The site on this BLUF domain-containing protein from Brevundimonas posed a problem of mixed chemistry: nonpolar side chains, which gain from burial, lay beside charged ones, which need water or a polar partner. A 64-residue minibinder had to accommodate both.

Target sequence: MSIEQLVYVSTSTVPLTTPLHVADIMEVSSRNNSELGITGALTYSGDQFIQILEAQTEALDWLMDRLHHDPRHDDINVLDRMTIRERAFPEWSMLFPTQTPATRTIVAKLVADRRRHAPAYRQALLTMVREFRRSAGGYAPR

Starting binder sequence: QEKFKPTEEQEEAFEDLHNYLHENFGVPYEDYEKALDKIRERGSREAYEPYYFAFLNFAEQQQQ

Here is the predicted structure of the unmutated complex.
Amino acid sequence: MSIEQLVYVSTSTVPLTTPLHVADIMEVSSRNNSELGITGALTYSGDQFIQILEAQTEALDWLMDRLHHDPRHDDINVLDRMTIRERAFPEWSMLFPTQTPATRTIVAKLVADRRRHAPAYRQALLTMVREFRRSAGGYAPR
Amino acid sequence: QEKFKPTEEQEEAFEDLHNYLHENFGVPYEDYEKALDKIRERGSREAYEPYYFAFLNFAEQQQQ
């Protein structure tokens, strides 16, 4: 039994022009992850979400199948999927990281380059995950 | 057992953030009021964070 980490970008089919709409999407994602035993982080840049998910293979396969059939998301691009020895976000069904100018730049680049080959993302993804873990120190644990 | 509600500090922080968004980017008070209503209806800690941090991320993206 192994835990995988999957990172993907998706495009909202509804414009993310108000914070309330973004918040509703984030809340639903967090609740779904909690019910499925998935941990991770979610943020967005423009109309694109970037999400880090950590779970057993079956849970990730089920979720990704649901996403590909969800009319609210389009243009789904998996940036990386790998087996991990330990979760990066074990305390969060979904962390919503505070962005800094540095993480905002990294997220925007990953979103812009979302159709590139997976190894091209690895260093940027590692940096993003590290920075999101660092920002998590301000939130109450579960 | 009482249901979770945001603390006074959490509500003040969210209100301050919304006032900033309203004053600088015209986000209507209706959006803030709806967010608070949804948090209170859910009655859980997990509901506060998605709403607060979505508003915070929105503000951060407007600064670019």

On the target, a helical stretch ran from nonpolar Pro19, Leu20, Val22, Ala23 and Met26 to charged Glu27 and Arg31, with Asp24 along the way. Tyr44 on a strand and the loop from Phe96 to Gln99 also lined the site. The binder approached with its second and third helices.

All structures and outcomes described here were computed, not measured. Each candidate was built on the best design so far, the incumbent, and compared with it. Substituted residues belong to the binder, and the residues they touch belong to the target.

## Candidate 1: positions 38 and 61

Lysine 38 was changed to tyrosine and glutamine 61 to glutamate. Lys38 had formed a salt bridge with target Asp24, while Gln61 had rested against Tyr44 and hydrogen-bonded to its backbone. The candidate ranked lower and was set aside. Tyr38 hydrogen-bonded to Glu27 instead, and Glu61 to the backbone of Gly46. Giving up a charge pair while adding an acid may have been costly, though the two effects could not be separated.

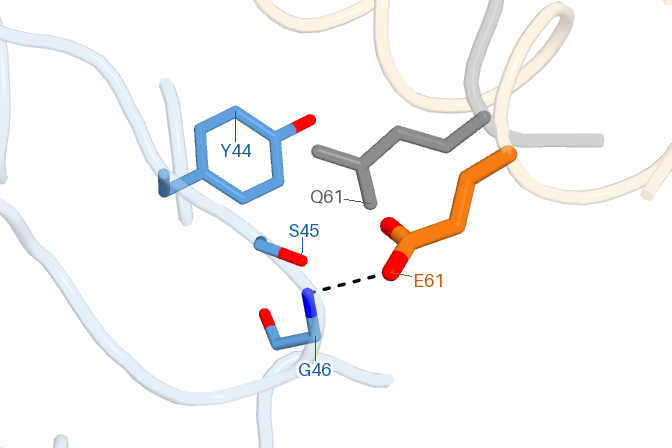
Glutamine 61 to glutamate near Tyr44, Ser45 and Gly46, with the old side chain gray, the new one orange and target residues blue. The close-ups each come from a single predicted structure, whose polar contacts are dashed; a bond that most other predictions lack is treated as absent in the text.

## Candidate 2: positions 42 and 54

This candidate changed arginine 42 to asparagine and alanine 54 to valine. Arg42 had paired with target Glu27, close to the like-charged Arg31, and Ala54 had touched Val22 and Ala23. Together the substitutions were predicted to be harmful. Val54 additionally reached Pro19, Met26 and Phe96, while Asn42 held Glu27 by a hydrogen bond. The lost salt bridge may have outweighed the added packing, but neither change was tested alone.

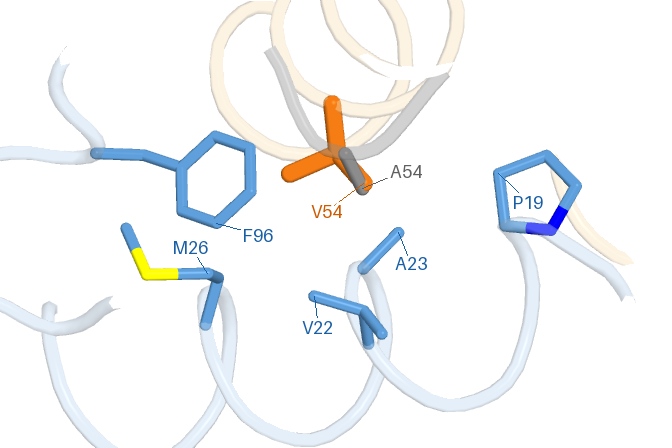
Alanine 54 to valine among target Pro19, Val22, Ala23, Met26 and Phe96.

## Candidate 3: positions 56 and 58

Leucine 56, which had no consistent target partner, was changed to lysine, and phenylalanine 58, which lay against Thr17, Thr18 and Pro19, to tyrosine. The pair was predicted to be harmless but no better, so the incumbent stayed. Lys56 only grazed Thr98. Tyr58 remained on Pro19 and hydrogen-bonded to the Thr17 backbone, suggesting that its ring could do similar work to the old one.

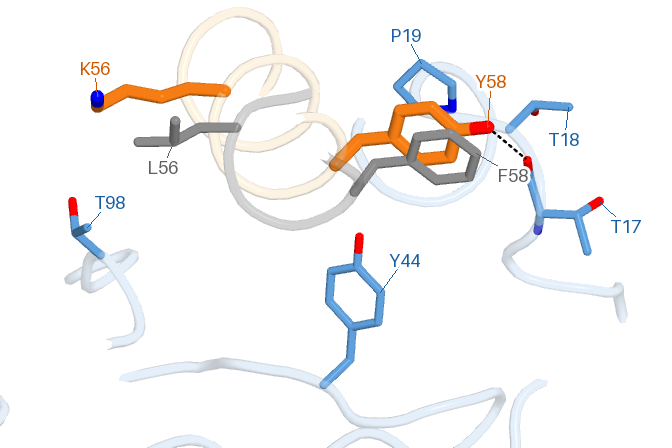
Phenylalanine 58 to tyrosine and leucine 56 to lysine, with target Thr17, Thr18, Pro19, Tyr44 and Thr98.

## Candidate 4: position 58

Phenylalanine 58 was changed to glutamine, replacing the ring that covered target Thr17, Thr18 and Pro19. This was expected to reduce affinity. The complex could not be modelled reliably, leaving the new contacts unknown. A flexible amide was plausibly a poor substitute for a flat aromatic face against proline.

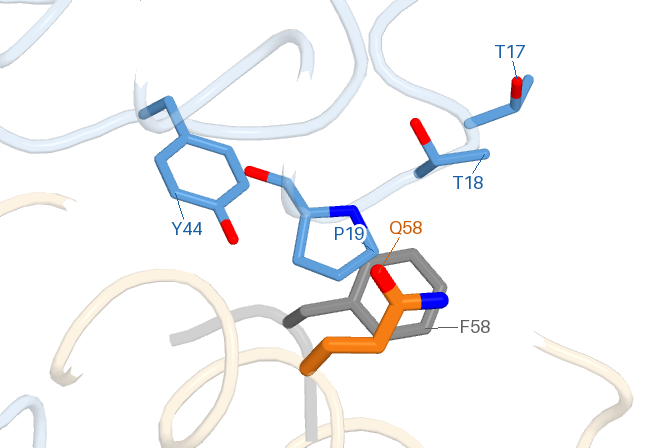
Phenylalanine 58 to glutamine beside target Thr17, Thr18, Pro19 and Tyr44.

## Candidate 5: positions 35 and 60

Alanine 35 was changed to threonine and glutamate 60 to tryptophan. Ala35 had brushed target Leu20, and Glu60 had hydrogen-bonded to the Gln99 backbone. The result ranked below the incumbent. Thr35 remained marginal, Trp60 lay against Thr98 and Gln99 without that hydrogen bond, and binder Glu46 lost its salt bridge to target Arg142. A large ring on this polar part of the loop may have gained little, although the cause was not isolated.

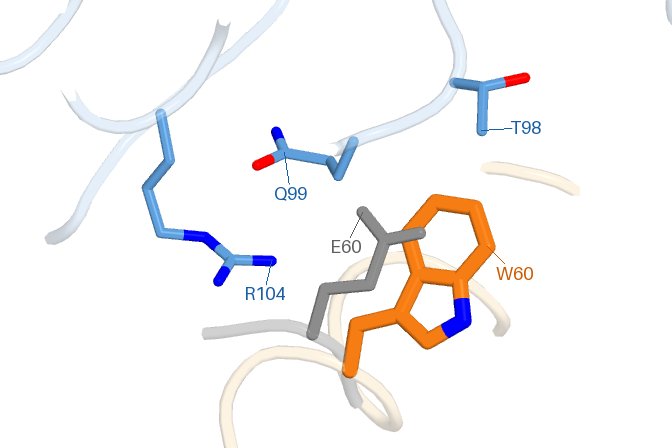
Glutamate 60 to tryptophan near target Thr98, Gln99 and Arg104.

## Candidate 6: position 55

Phenylalanine 55, in contact with target Pro19, was changed to methionine. The predicted harm was large, and no dependable binding arrangement emerged. Methionine is also nonpolar, so the position probably called for the shape and rigidity of the ring as well as its hydrophobicity.

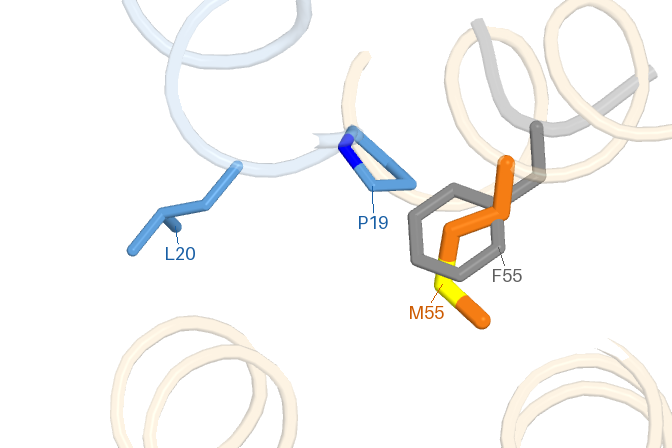
Phenylalanine 55 to methionine beside target Pro19 and Leu20.

## Candidate 7: positions 54 and 61

Alanine 54, which touched target Val22 and Ala23, was changed to threonine, and glutamine 61, which contacted Tyr44 and its backbone, to methionine. The combination was expected to enhance affinity and became the incumbent.

Thr54 kept both partners and added Phe96, while Met61 gave up the hydrogen bond and lay against both Tyr44 and Phe96. Binder Asn57 also gained a hydrogen bond to the Phe96 backbone. Fuller burial of the target's aromatic rings was a likely reason, with credit belonging to the pair. Since threonine and valine are similar in size, bulk at position 54 seemed an unlikely explanation for candidate 2.

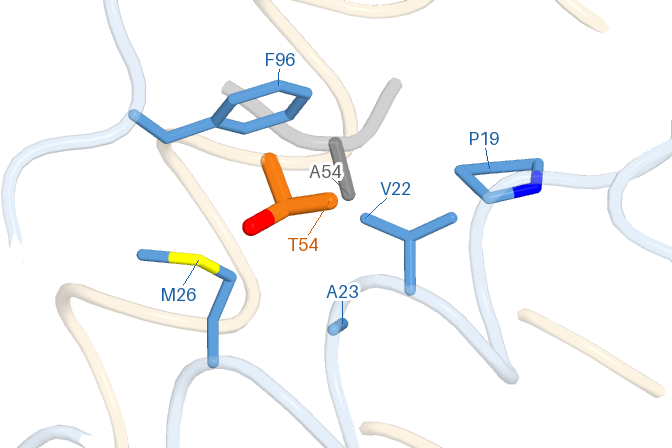
Alanine 54 to threonine among target Pro19, Val22, Ala23, Met26 and Phe96.

## Candidate 8: position 47

Alanine 47, only lightly in contact with target Glu27, was changed to leucine. The candidate ranked lower. Leu47 pressed against Glu27, but packing was lost between binder Lys38 and Asp24, Arg42 and Glu27, and Pro50 and Met26. The larger side chain may have crowded its neighbors away from the target.

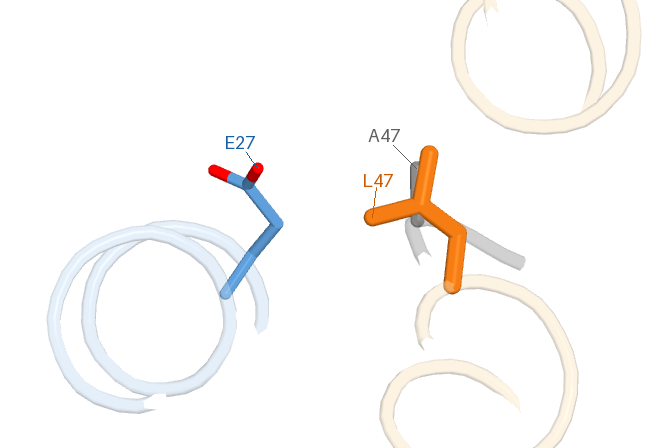
Leucine in place of alanine 47, next to target Glu27.

## Candidate 9: position 55

Phenylalanine 55 was changed to alanine. In the incumbent its ring touched target Pro19, Leu20 and Ala23. A large reduction in affinity was expected, and the binder could not be placed with confidence. A methyl group presumably left this nonpolar patch uncovered.

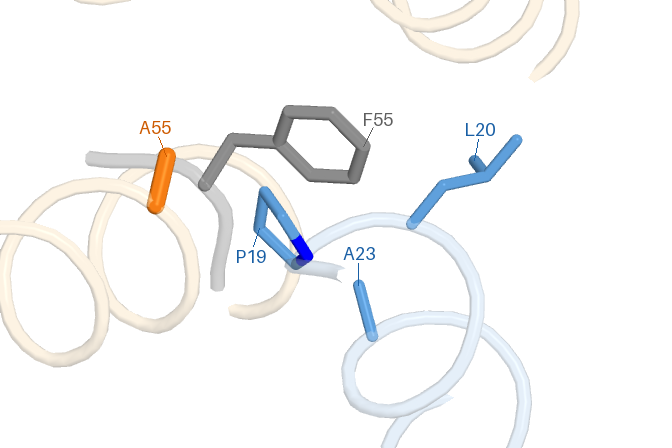
Phenylalanine 55 to alanine, with target Pro19, Leu20 and Ala23.

## Candidate 10: position 58

Here phenylalanine 58, still against target Thr17, Thr18 and Pro19, was changed to isoleucine. The substitution was predicted to be harmful. Ile58 kept Pro19 but exchanged the threonines for Val22 and Phe96, and binder Asp31 lost a hydrogen bond to Thr18. Taken with the tyrosine and glutamine variants, this suggested that an aromatic ring best covered this edge of the site.

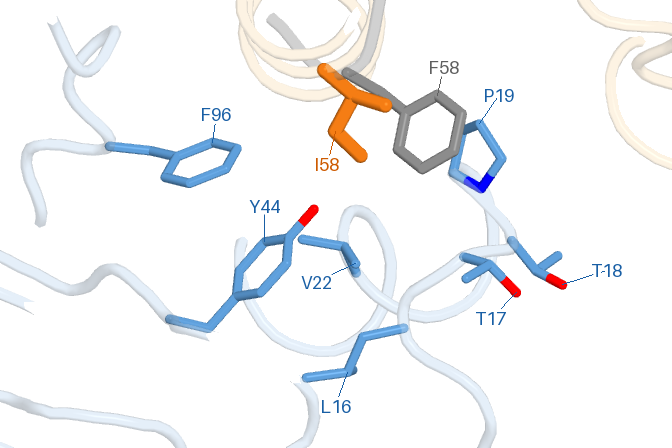
Phenylalanine 58 to isoleucine, with target Leu16 through Pro19, Val22, Tyr44 and Phe96.

## Candidate 11: position 57

Asparagine 57 was changed to lysine. It had rested on target Phe96 and hydrogen-bonded to the backbone of Phe96 and Pro97. This candidate ranked higher, and Lys57 was carried forward. The lysine stretched along Phe96, Pro97, Thr98 and Tyr139 and hydrogen-bonded to Thr98. Its long hydrocarbon stem probably covered the loop better than a short amide while still offering a polar tip.

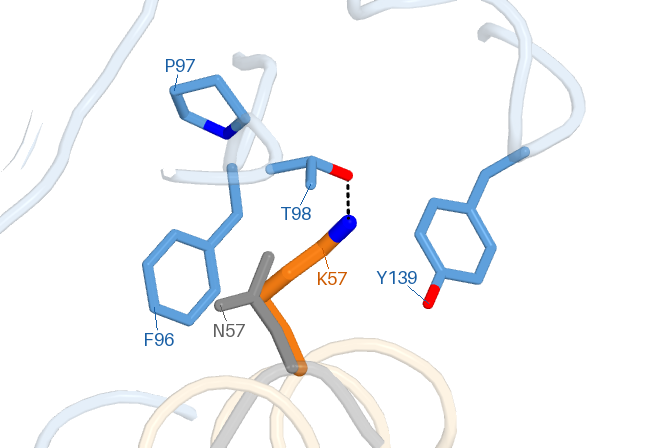
Asparagine 57 to lysine near target Phe96, Pro97, Thr98 and Tyr139.

## Candidate 12: position 47

Alanine 47, at the fringe of target Glu27, was changed to glutamine. The candidate ranked far below the incumbent. Gln47 both touched and hydrogen-bonded to Glu27, so its contacts did not explain the drop. With leucine also disfavored, the position appeared to prefer a small side chain over either a polar or a nonpolar larger one.

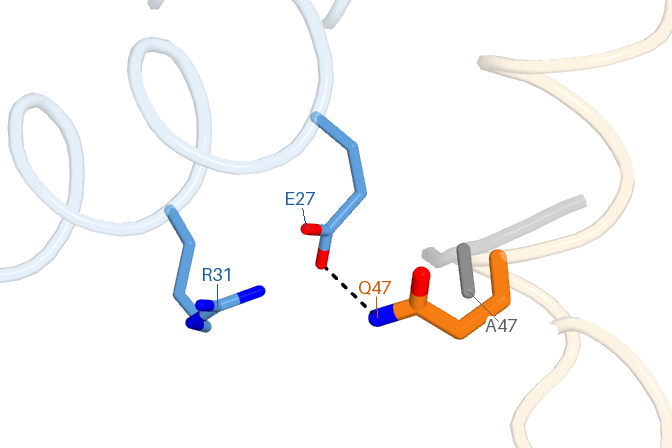
Alanine 47 to glutamine near target Glu27 and Arg31.

## Candidate 13: position 56

Leucine 56, which made no lasting contact with the target, was changed to lysine, this time alone. It was predicted to be strongly harmful, and the model gave no trustworthy placement. Target contacts offered no explanation. The same substitution had been part of the neutral candidate 3, so its effect may have depended on the surrounding residues, which now included binder Lys57.

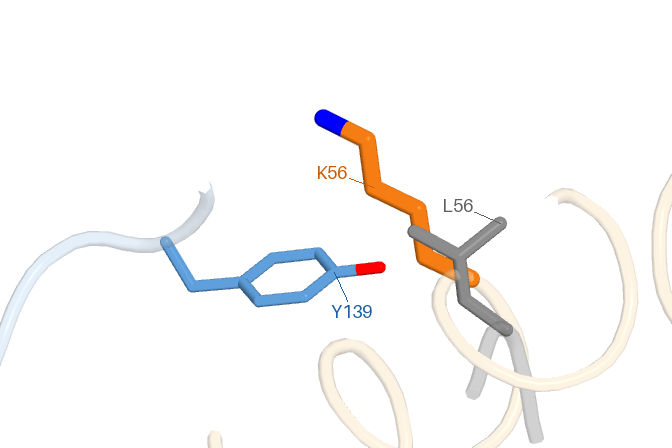
Leucine 56 to lysine near target Tyr139, with the variant laid onto the earlier design's pose.

## Candidate 14: positions 27 and 56

Valine 27, in a binder loop touching target Pro19, was changed to isoleucine, and leucine 56, without a regular target partner, also to isoleucine. The pair was expected to reduce affinity. Neither position acquired a new partner, and binder Lys57 lost contact with Pro97. Isoleucine suits helices less well than leucine and may have disturbed that neighbor, but the cause remained uncertain.

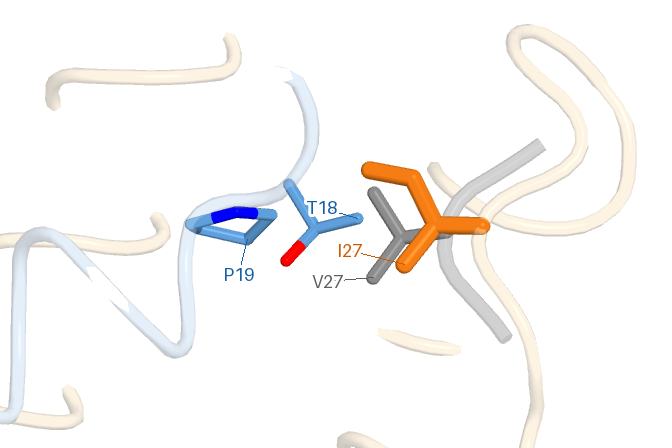
Valine 27 to isoleucine beside target Thr18 and Pro19.

## Candidate 15: position 50

Proline 50, lying against target Met26 and Glu27 from the third helix, was changed to threonine. The substitution was predicted to be helpful and entered the incumbent. Thr50 kept the same partners, and binder Arg42 regained packing against Glu27. Threonine supplies the backbone NH that proline lacks, so the gain may have come from a better seated helix.

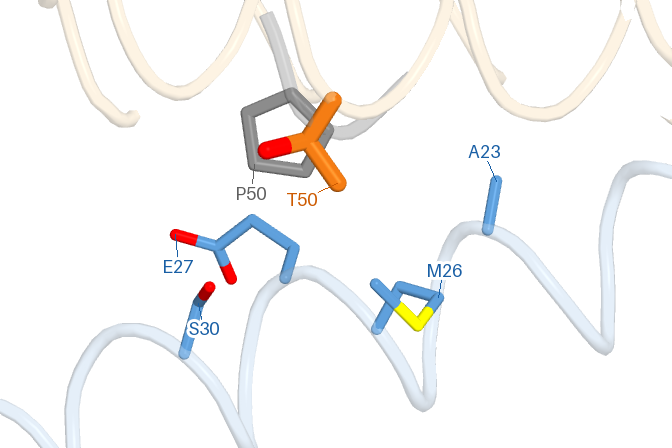
Proline 50 to threonine, with target Ala23, Met26, Glu27 and Ser30.

## Candidate 16: position 55

Phenylalanine 55, spanning target Pro19, Leu20 and Ala23, was changed to leucine. The candidate ranked much lower. Leu55 kept Pro19 and Ala23 but not Leu20, which also shifted from binder Asp31 and Lys34 to Val27 and Tyr32. Asp31 lost its hydrogen bond to Thr18 as well. Together with the methionine and alanine results, this implied that the ring organized the packing around it.

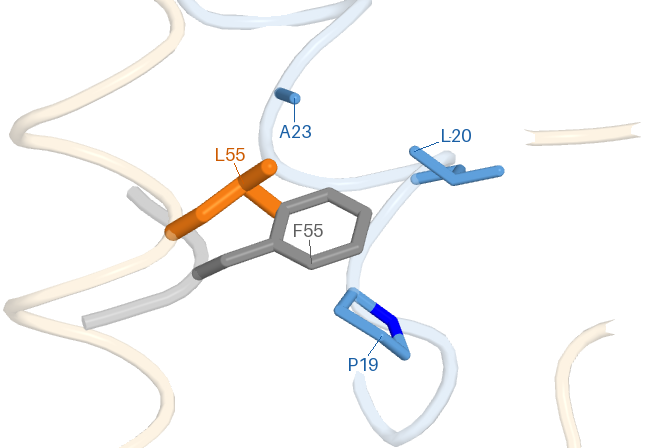
Phenylalanine 55 to leucine against target Pro19, Leu20 and Ala23.

## Candidate 17: positions 57 and 61

Lysine 57 was changed back to asparagine and methionine 61 back to glutamine. In the incumbent both touched target Phe96, and Met61 also touched Tyr44. The double reversion was predicted to be harmful. Asn57 contacted Phe96 and Tyr139 and hydrogen-bonded to both and to Thr98, whereas Gln61 merely skimmed Pro97, Thr98, Gln99 and Arg104. Added hydrogen bonds apparently did not replace nonpolar cover over Tyr44 and Phe96.

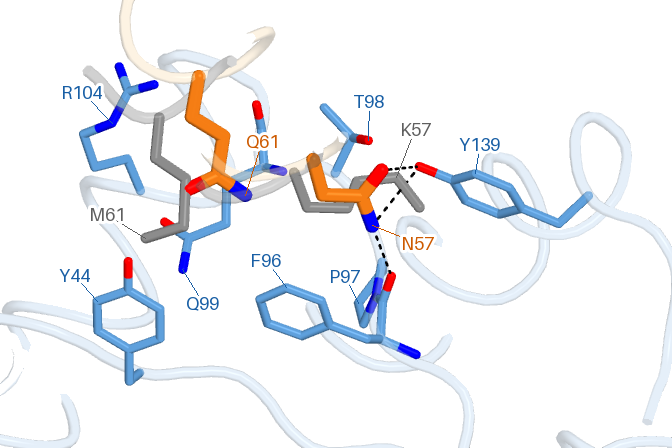
Lysine 57 to asparagine and methionine 61 to glutamine, with target Tyr44, Phe96 through Gln99, Arg104 and Tyr139.

## Candidate 18: position 60

Glutamate 60, by now only glancing target Thr98, was changed to lysine. The charge reversal was expected to leave affinity about the same, and the incumbent was retained. Lys60 found no stable partner, consistent with a largely exposed position.

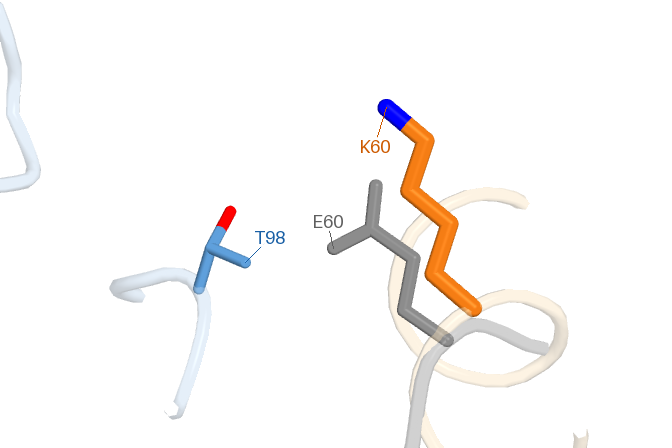
Glutamate 60 to lysine near target Thr98.

## The final design and the target's preferences

Candidate 15 was the best overall and ranked far higher than the start, with a confidently predicted interface. It carried proline 50 to threonine, alanine 54 to threonine, asparagine 57 to lysine and glutamine 61 to methionine.

Final binder sequence: QEKFKPTEEQEEAFEDLHNYLHENFGVPYEDYEKALDKIRERGSREAYETYYFTFLKFAEMQQQ

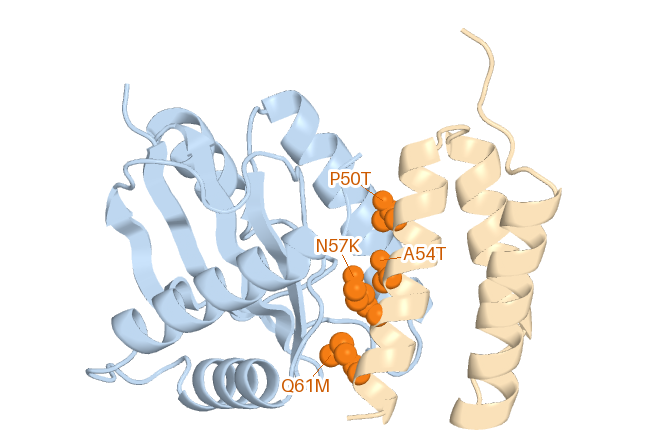
The final complex, with the target pale blue, the binder pale orange and side chains that differ from the start as orange spheres.

The predictions favored a third helix that laid aromatic rings around target Pro19: phenylalanine at binder position 55, and phenylalanine or possibly tyrosine at 58. They also favored covering target Phe96 and Tyr44, through threonine at 54 together with methionine at 61, and the long stem of lysine at 57. Threonine was preferred to proline at 50, against Met26 and Glu27.

On the charged side, the best model kept salt bridges from binder Lys38 to Asp24 and Arg42 to Glu27, although these were only ever replaced alongside other substitutions. Binder Tyr51, never varied, lay along Ala23, Asp24 and Glu27 and hydrogen-bonded to Asp24. Position 60 tolerated either charge.

The predictions argued against nonaromatic residues at 55 or 58, enlarging Ala47, and replacing Leu56 despite its lack of target contact. Overall they favored well-fitted nonpolar cover flanked by complementary charges, and an extra hydrogen bond was no guarantee of a higher rank.